# Reading a nanobody interface on ribosomal protein eL18

The binder covers a patch of large ribosomal subunit protein eL18 where helices bearing charged side chains lie beside a hydrophobic strand. All structures and outcomes here are computed predictions of that interface, not measurements.

Target sequence: MDGRQVASKHRGSQMSNPNSKTNAQLVDVINQLKAQSRETGSAVWRDVAIRLSKSRKNWAQPNLSRVSRHAPDGATILVPGKLLGSGEVSSNHTVAAYSVSNGAREKIEAAGGRIMTYGELMNENPSGKGVVILG

Starting nanobody: EVQLVESGGGTVQPGGSLRLSCEVSGTNIRILIGGWDRQAPGKQRELVATITSSGTTKYADSVKGRFAISRDKDKNTVYLEMNNLKPEDTAVYYCDVLISQPGRNYKIGSWGQGTQVTVSS

The predicted pose of the binder on its target:
């Protein structure tokens, strides 16, 4: 029995269901963000964690028009929710979001940008300096 | 915590006027970009107007000459004066701001819950 298994261990009785797996993934992401905030002293990751702790219907769903409005050229975008593909981008942004629509991914990458996980962004930019949160 | 409160929506006859307000509150905030979006039933959210901290404005073509965006830096408030309103202006109007806070190394885009504007014909 391992530490990871403790949360899942109940044997013929602890079948996971789709909602249980989804919640566990979200809790893990939130805990990783909180840990990063404590390690670096940076409030940006805690801010994202707090936003993700809210009901999913209240999560951010910015589109690319909103990115172009608020983000300087080349800026890193942090979405505590889902990035949607409506609108256009003309600058190479790095974007980390909980999820990204196929349309948004295609347009970001076509402009030379990148889509990352929160974990990948925390590794590249531990303090979150210069990011724009679209909440 | 940053909070946005929109007000000033309502029902008006075609040709009428309304003034929307968006009051942004929070510890040591600066509005870098103020703006208004709108979403009519069955339509995608669209940009209506923006204003920068230097006062530069931008408008959607559909509202040019009829709407005026402004801000009050002392009150952290963004305004939208809407004149000569038309039925197609009926929508929920959302305040959408980009802010910074001294001492933080990141910026935040934040939007309100919206205020209804109805232009009845």
């Amino acid at each position: 029995m391992d530490g990871r298994q403790v949360a899942s261990k109940h044997r013929g009785s602890q079948m996971s269901n789709p909602n249980s797996k989804t919640n566990a993934q979200l809790v893990d992401v939130i805990n990783q963000l909180k840990a990063q905030s404590r390690e670096t002293g940076s409030a940006v990751w805690r801010d994202v964690a707090i936003r993700l702790s809210k009901s999913r219907k209240n999560w951010a769903q910015p589109n690319l028009s909103r990115v172009s409005r608020h983000a300087p050229d080349g800026a890193t975008i942090l979405v505590p929710g889902k990035l949607l593909g409506s609108g256009e981008v003309s600058s190479n942004h790095t974007v980390a979001a909980y999820s990204v629509s196929n349309g948004a991914r295609e347009k970001i990458e076509a402009a030379g940008g990148r889509i990352m996980t929160y974990g990948e962004l925390m590794n590249e930019n531990p303090s979150g300096k210069g990011v724009v949160i679209l909440g | 915590e940053v909070q946005l409160v929109e007000s000033g929506g309502g029902t008006v006859q075609p040709g009428g006027s309304l003034r929307l307000s968006c009051e942004v509150s929070g510890t040591n905030i600066r509005i870098l970009i103020g703006g208004w979006d709108r979403q009519a039933p069955g339509k995608q959210r669209e940009l209506v107007a923006t204003i920068t901290s230097s006062g530069t404005t931008k408008y959607a073509d559909s509202v040019k000459g009829r709407f005026a965006i402004s801000r009050d830096k002392d009150k952290n408030t963004v305004y939208l004066e809407m004149n000569n309103l038309k039925p197609e202006d009926t929508a929920v109007y959302y305040c959408d701001v980009l802010i910074s806070q001294p001492g933080r190394n990141y910026k935040i885009g934040s939007w309100g819950q919206g205020t209804q504007v109805t232009v009845s014909s």

Numbering runs sequentially along each chain, not by an antibody scheme. Target residues are marked as such, and all others are the binder's. Each variant is compared with the parent, the best design so far.

## I33->V, Y106->L and K107->H

Q: What follows from shortening I33 in CDR1 while replacing Y106 and K107 in CDR3?

A: The variant is predicted to bind far worse, and no reliable pose emerges. In the parent, I33 rests on target H70, and K107 pairs its backbone with the target strand. Y106 covers target A43, V44, V131 and I133 and hydrogen-bonds to target D47. Leucine cannot make that bond, but no single replacement can be blamed.

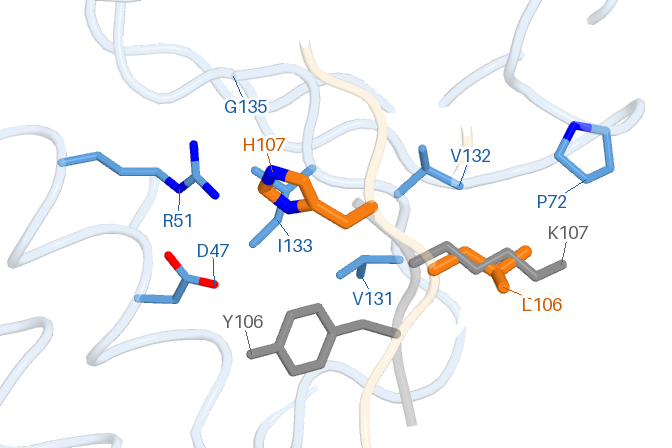
Y106->L and K107->H laid onto the parent's pose near target D47, V131 and I133, with old side chains gray, new ones orange and target residues blue. In every panel, a dashed line is a polar contact in that particular model; the text follows the consensus of the predictions, so the two can differ.

## G109->L

Q: What does a leucine side chain do at this CDR3 glycine?

A: Predicted binding improves, and this becomes the parent. L109 keeps the backbone hydrogen bonds to target I133 and G135 and adds packing against target H70 and L134. Framework W111 also gains contact with target P62 and L134. The added nonpolar contact probably outweighs the loss of D96's salt bridge to target R69 and hydrogen bond to target H70.

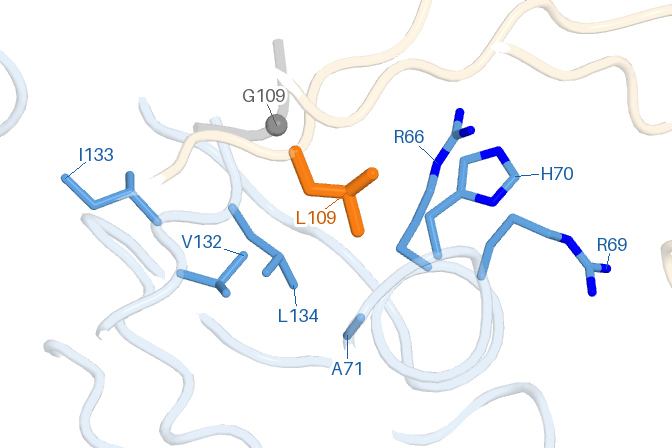
G109->L beside target H70, I133 and L134.

## G55->D, Y106->F and I108->T

Q: How does the design fare with an acid in CDR2, no hydroxyl at 106 and a polar residue at 108?

A: It comes out far behind in the prediction. F106 keeps the tyrosine's packing but loses the hydrogen bond to target D47. Position 55 makes no stable contact either way, and 108 still only grazes the target. The lost bond may matter in this pose, though it is not tested alone.

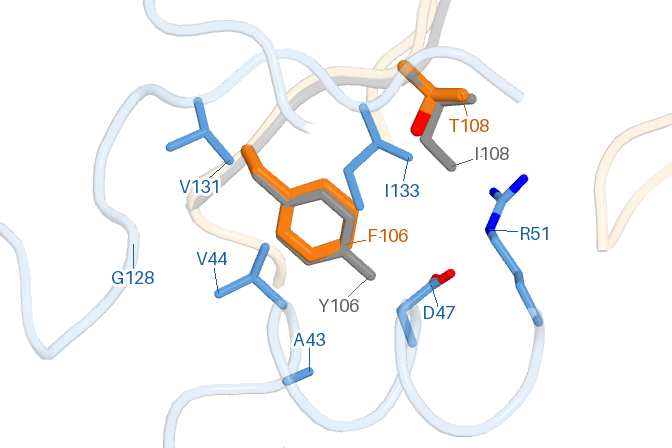
Y106->F and I108->T near target D47, R51 and I133.

## D96->L, L98->N and L109->F

Q: What happens when CDR3 exchanges an acid and two leucines for leucine, asparagine and phenylalanine?

A: The modelled interaction gets much weaker, with no dependable placement. Leucine cannot reproduce D96's salt bridge to target R66, and phenylalanine may crowd the space L109 fills by target H70 and L134. L98 has only marginal contacts to lose.

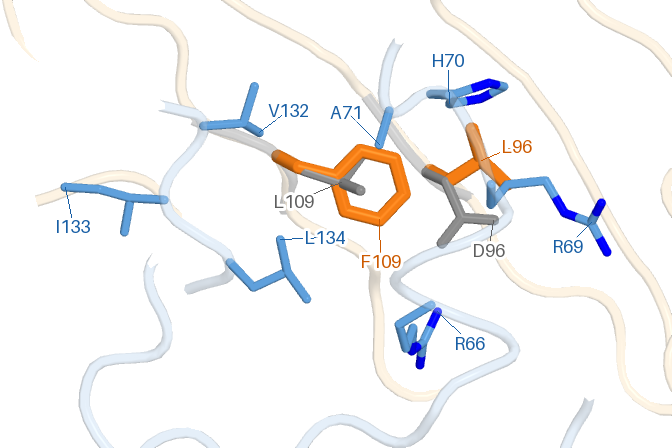
L109->F and D96->L on the parent's pose, near target R66, H70 and L134.

## V97->H and N105->Q

Q: What is the effect of two longer side chains in CDR3?

A: Predicted binding is greatly reduced. The nanobody adopts a different pose, in which neither new residue holds a contact. The parent's V97 only brushes target H70, but N105 lies against target K129 and hydrogen-bonds to the backbone of target S127 and G130. Either replacement could have unseated the loop.

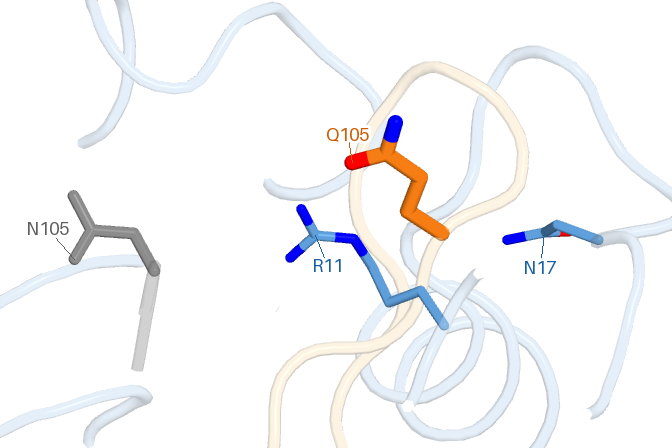
N105->Q with the parent laid onto the new pose, near target R11 and N17.

## G34->H and K107->H

Q: How do histidines at 34 in CDR1 and 107 in CDR3 compare with the parent's residues?

A: This variant falls far behind in the prediction and has no convincing pose. G34 sits at the edge of target H70, where a ring may lack room. K107 bonds to target V131 and I133 through its backbone, so its contacts do not explain a side-chain preference.

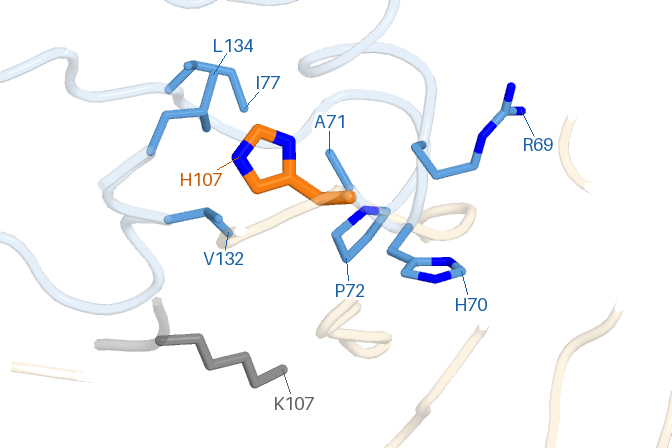
K107->H on the parent's pose, with target H70, V132 and L134.

## G34->L and Y106->H

Q: What about leucine at 34, paired with a smaller ring at 106?

A: Binding is predicted to be much worse, and the pose is uncertain. Crowding beside target H70 is again possible. Histidine may also cover the nonpolar patch around target V44 and I133 less well than Y106 does.

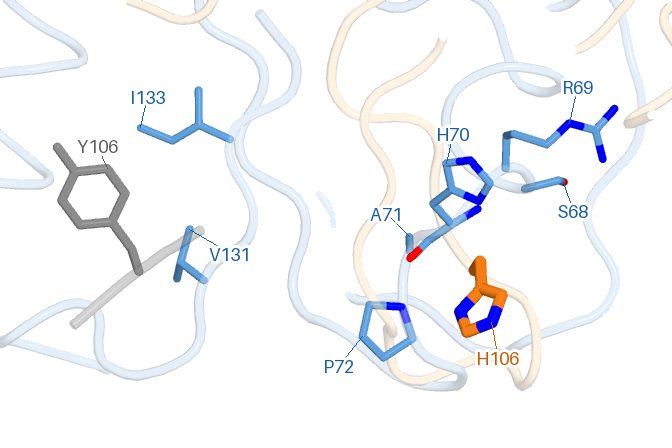
Y106->H on the parent's pose, with target H70, V131 and I133.

## I33->G, Y106->S and K107->E

Q: What results from trimming two large side chains and reversing the charge at 107?

A: The variant comes out ahead in the prediction and becomes the parent. The pose shifts, and G33 keeps only slight contact with target H70. S106 gives up the tyrosine's packing and pairs its backbone with target I133. E107 lies against that residue and forms a salt bridge with target R51, although the like charge of target D47 is close. D96 regains its bonds to target R69 and H70.

The loop appears to have found another way to lie along the strand, one that needs no tyrosine. The credit belongs to the three replacements together.

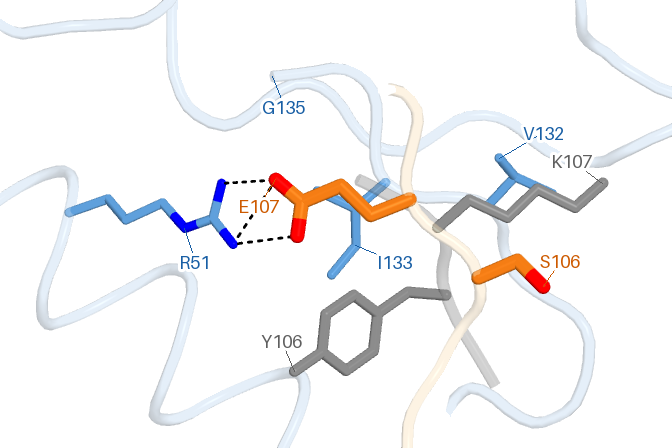
Y106->S and K107->E with the parent laid onto the new pose, near target R51 and I133.

## D96->S and L98->I

Q: What happens when CDR3 trades aspartate for serine and leucine for its isomer?

A: The modelled interaction gets stronger, and both replacements carry forward. S96 loses the salt bridges to target R66 and R69, but packs against target R66 and H70 and hydrogen-bonds to the histidine through both side chain and backbone. I98 contacts target H70 as leucine did, while I108 gains packing on target R66 and A71. A closer fit may be worth more here than the charge pairs.

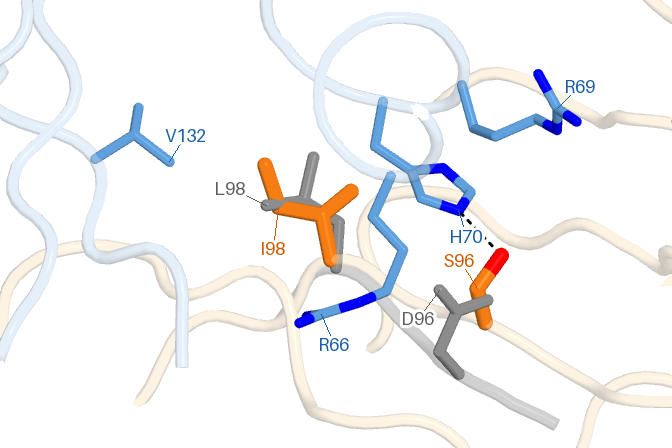
D96->S and L98->I beside target R66, R69 and H70.

## I98->T, I108->V and L109->W

Q: How does CDR3 respond to two smaller residues and one much larger?

A: Predicted binding drops sharply, leaving no trustworthy pose. The parent's I108 now nestles among target R66, H70, A71, V132 and L134, so valine may leave a gap. Threonine offers target H70 less nonpolar surface, and tryptophan may disturb the backbone bond from 109 to target R66.

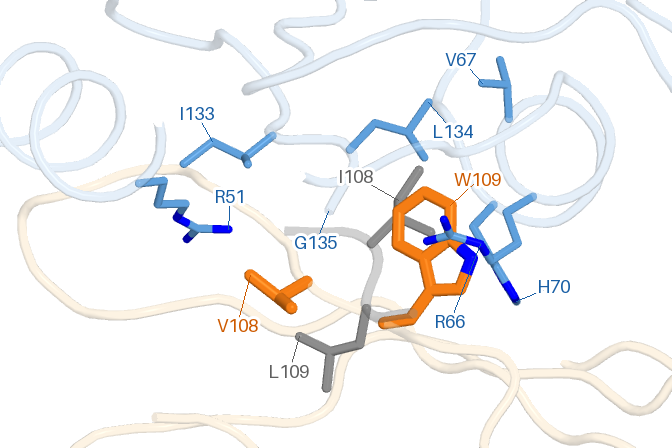
I108->V and L109->W on the parent's pose, near target R66, H70 and L134.

## I98->Q, E107->W and I108->D

Q: What if both isoleucines turn polar and the glutamate turns aromatic?

A: The variant is predicted to bind far worse and cannot be placed reliably. Tryptophan cannot form E107's salt bridge to target R51, and aspartate would put a charge into I108's largely nonpolar site. Glutamine also alters the surface facing target H70. Any of these could contribute.

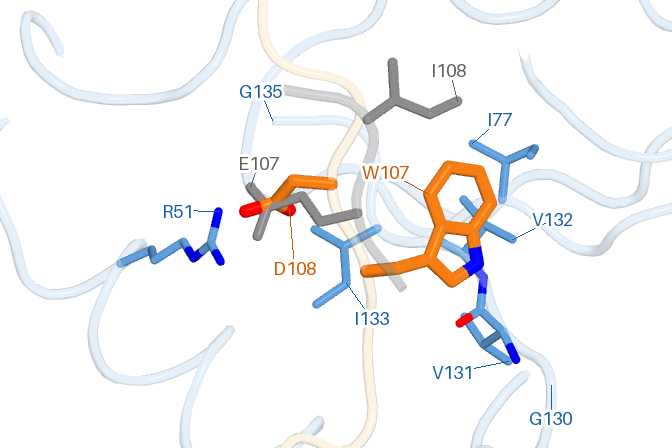
I108->D and E107->W on the parent's pose, near target R51, V132 and I133.

## G33->I and G34->S

Q: What comes of giving both CDR1 glycines side chains?

A: The modelled interaction weakens greatly, and no clear pose remains. Both glycines just skim target H70. Earlier parents accommodate I33, so the cause may be the shifted pose, or limited room at 34, where every larger residue tried appears in a losing variant.

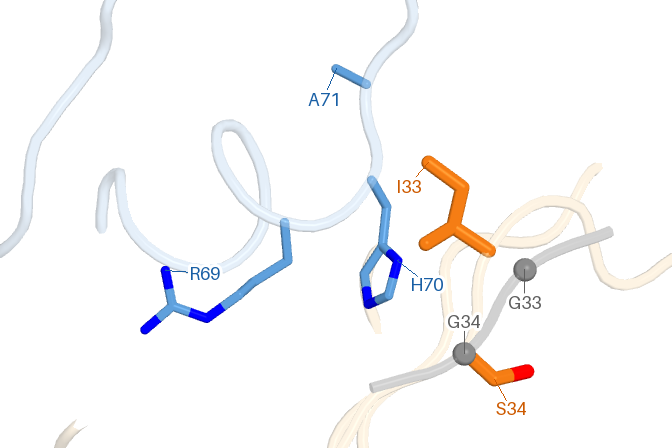
G33->I and G34->S on the parent's pose, beside target R69, H70 and A71.

## S110->W

Q: What does a large aromatic residue do at the end of CDR3?

A: Predicted binding is much reduced, without a settled pose. The parent's S110 hydrogen-bonds to the backbone of target G135. Tryptophan probably cannot preserve that short-range bond and may be too bulky.

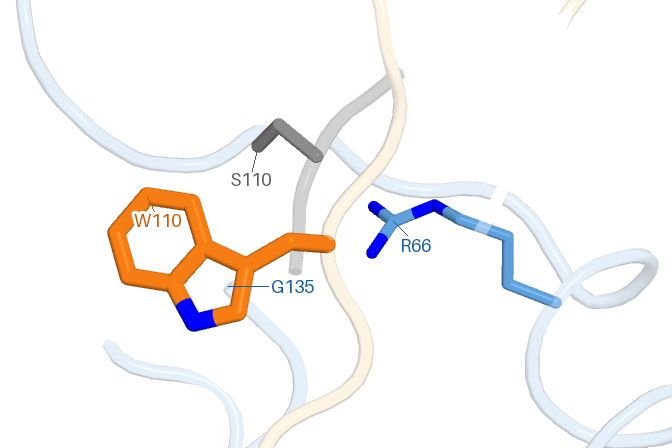
S110->W on the parent's pose, near target R66 and G135.

## S110->E

Q: And what does an acid do at the same position?

A: It too comes out far behind in the prediction, with no reliable placement. Target R66 is nearby, but glutamate cannot donate a side-chain hydrogen bond to target G135. Both single replacements suggest that this site needs a small donor.

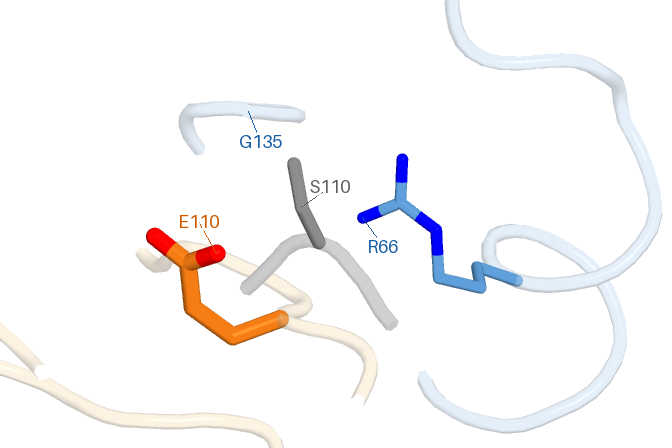
S110->E on the parent's pose, near target R66 and G135.

## I98->E and L109->V

Q: How do an acid at 98 and a shorter side chain at 109 fare?

A: The pair is predicted to bind much worse, and its pose is doubtful. Glutamate puts a charge where I98 leans on target H70. L109 bonds to target R66 through its backbone, so the contacts say little about valine's effect.

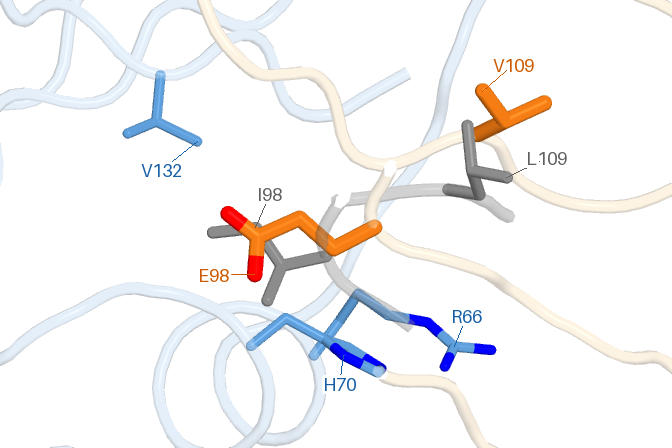
I98->E and L109->V near target R66, H70 and V132.

## What this target wants from a binder

The best design carries I33->G, D96->S, L98->I, Y106->S, K107->E and G109->L. It is predicted to bind far better than the start, with a confidently modelled interface.

Final nanobody: EVQLVESGGGTVQPGGSLRLSCEVSGTNIRILGGGWDRQAPGKQRELVATITSSGTTKYADSVKGRFAISRDKDKNTVYLEMNNLKPEDTAVYYCSVIISQPGRNSEILSWGQGTQVTVSS

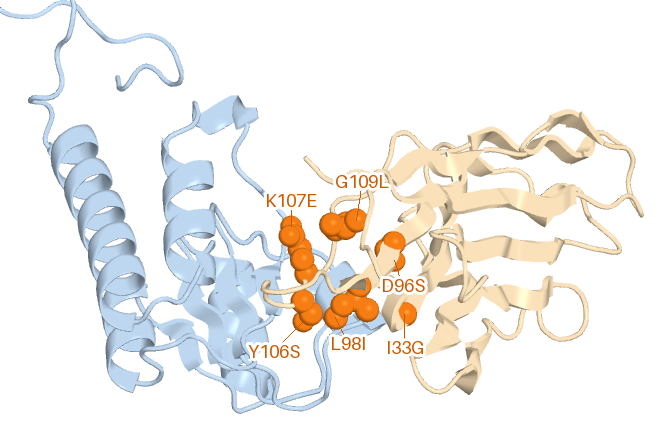
The whole final complex, with the target pale blue, the binder pale orange and side chains that differ from the start as orange spheres.

The predictions favor a CDR3 that pairs its backbone with target I133 and G135, here through S106 and I108. Position 108 suits a hydrophobic side chain filling the site by target V132 and L134, with leucine next to it at 109. Around target H70, they favor a small hydroxyl at 96, a nonpolar residue at 98 and glycines at 33 and 34.

Complementary charges flank this core: D37 meets target R69, R104 meets target D47 and E107 meets target R51. N105 hydrogen-bonds to the backbone of target G128 and V131, and S110 to that of target G135.

The clearest things to avoid are bulk or an acid at 110. Larger residues at 34, polar ones at 98 or 108 and aromatics at 109 also accompany poor predictions, though only in combination with other replacements.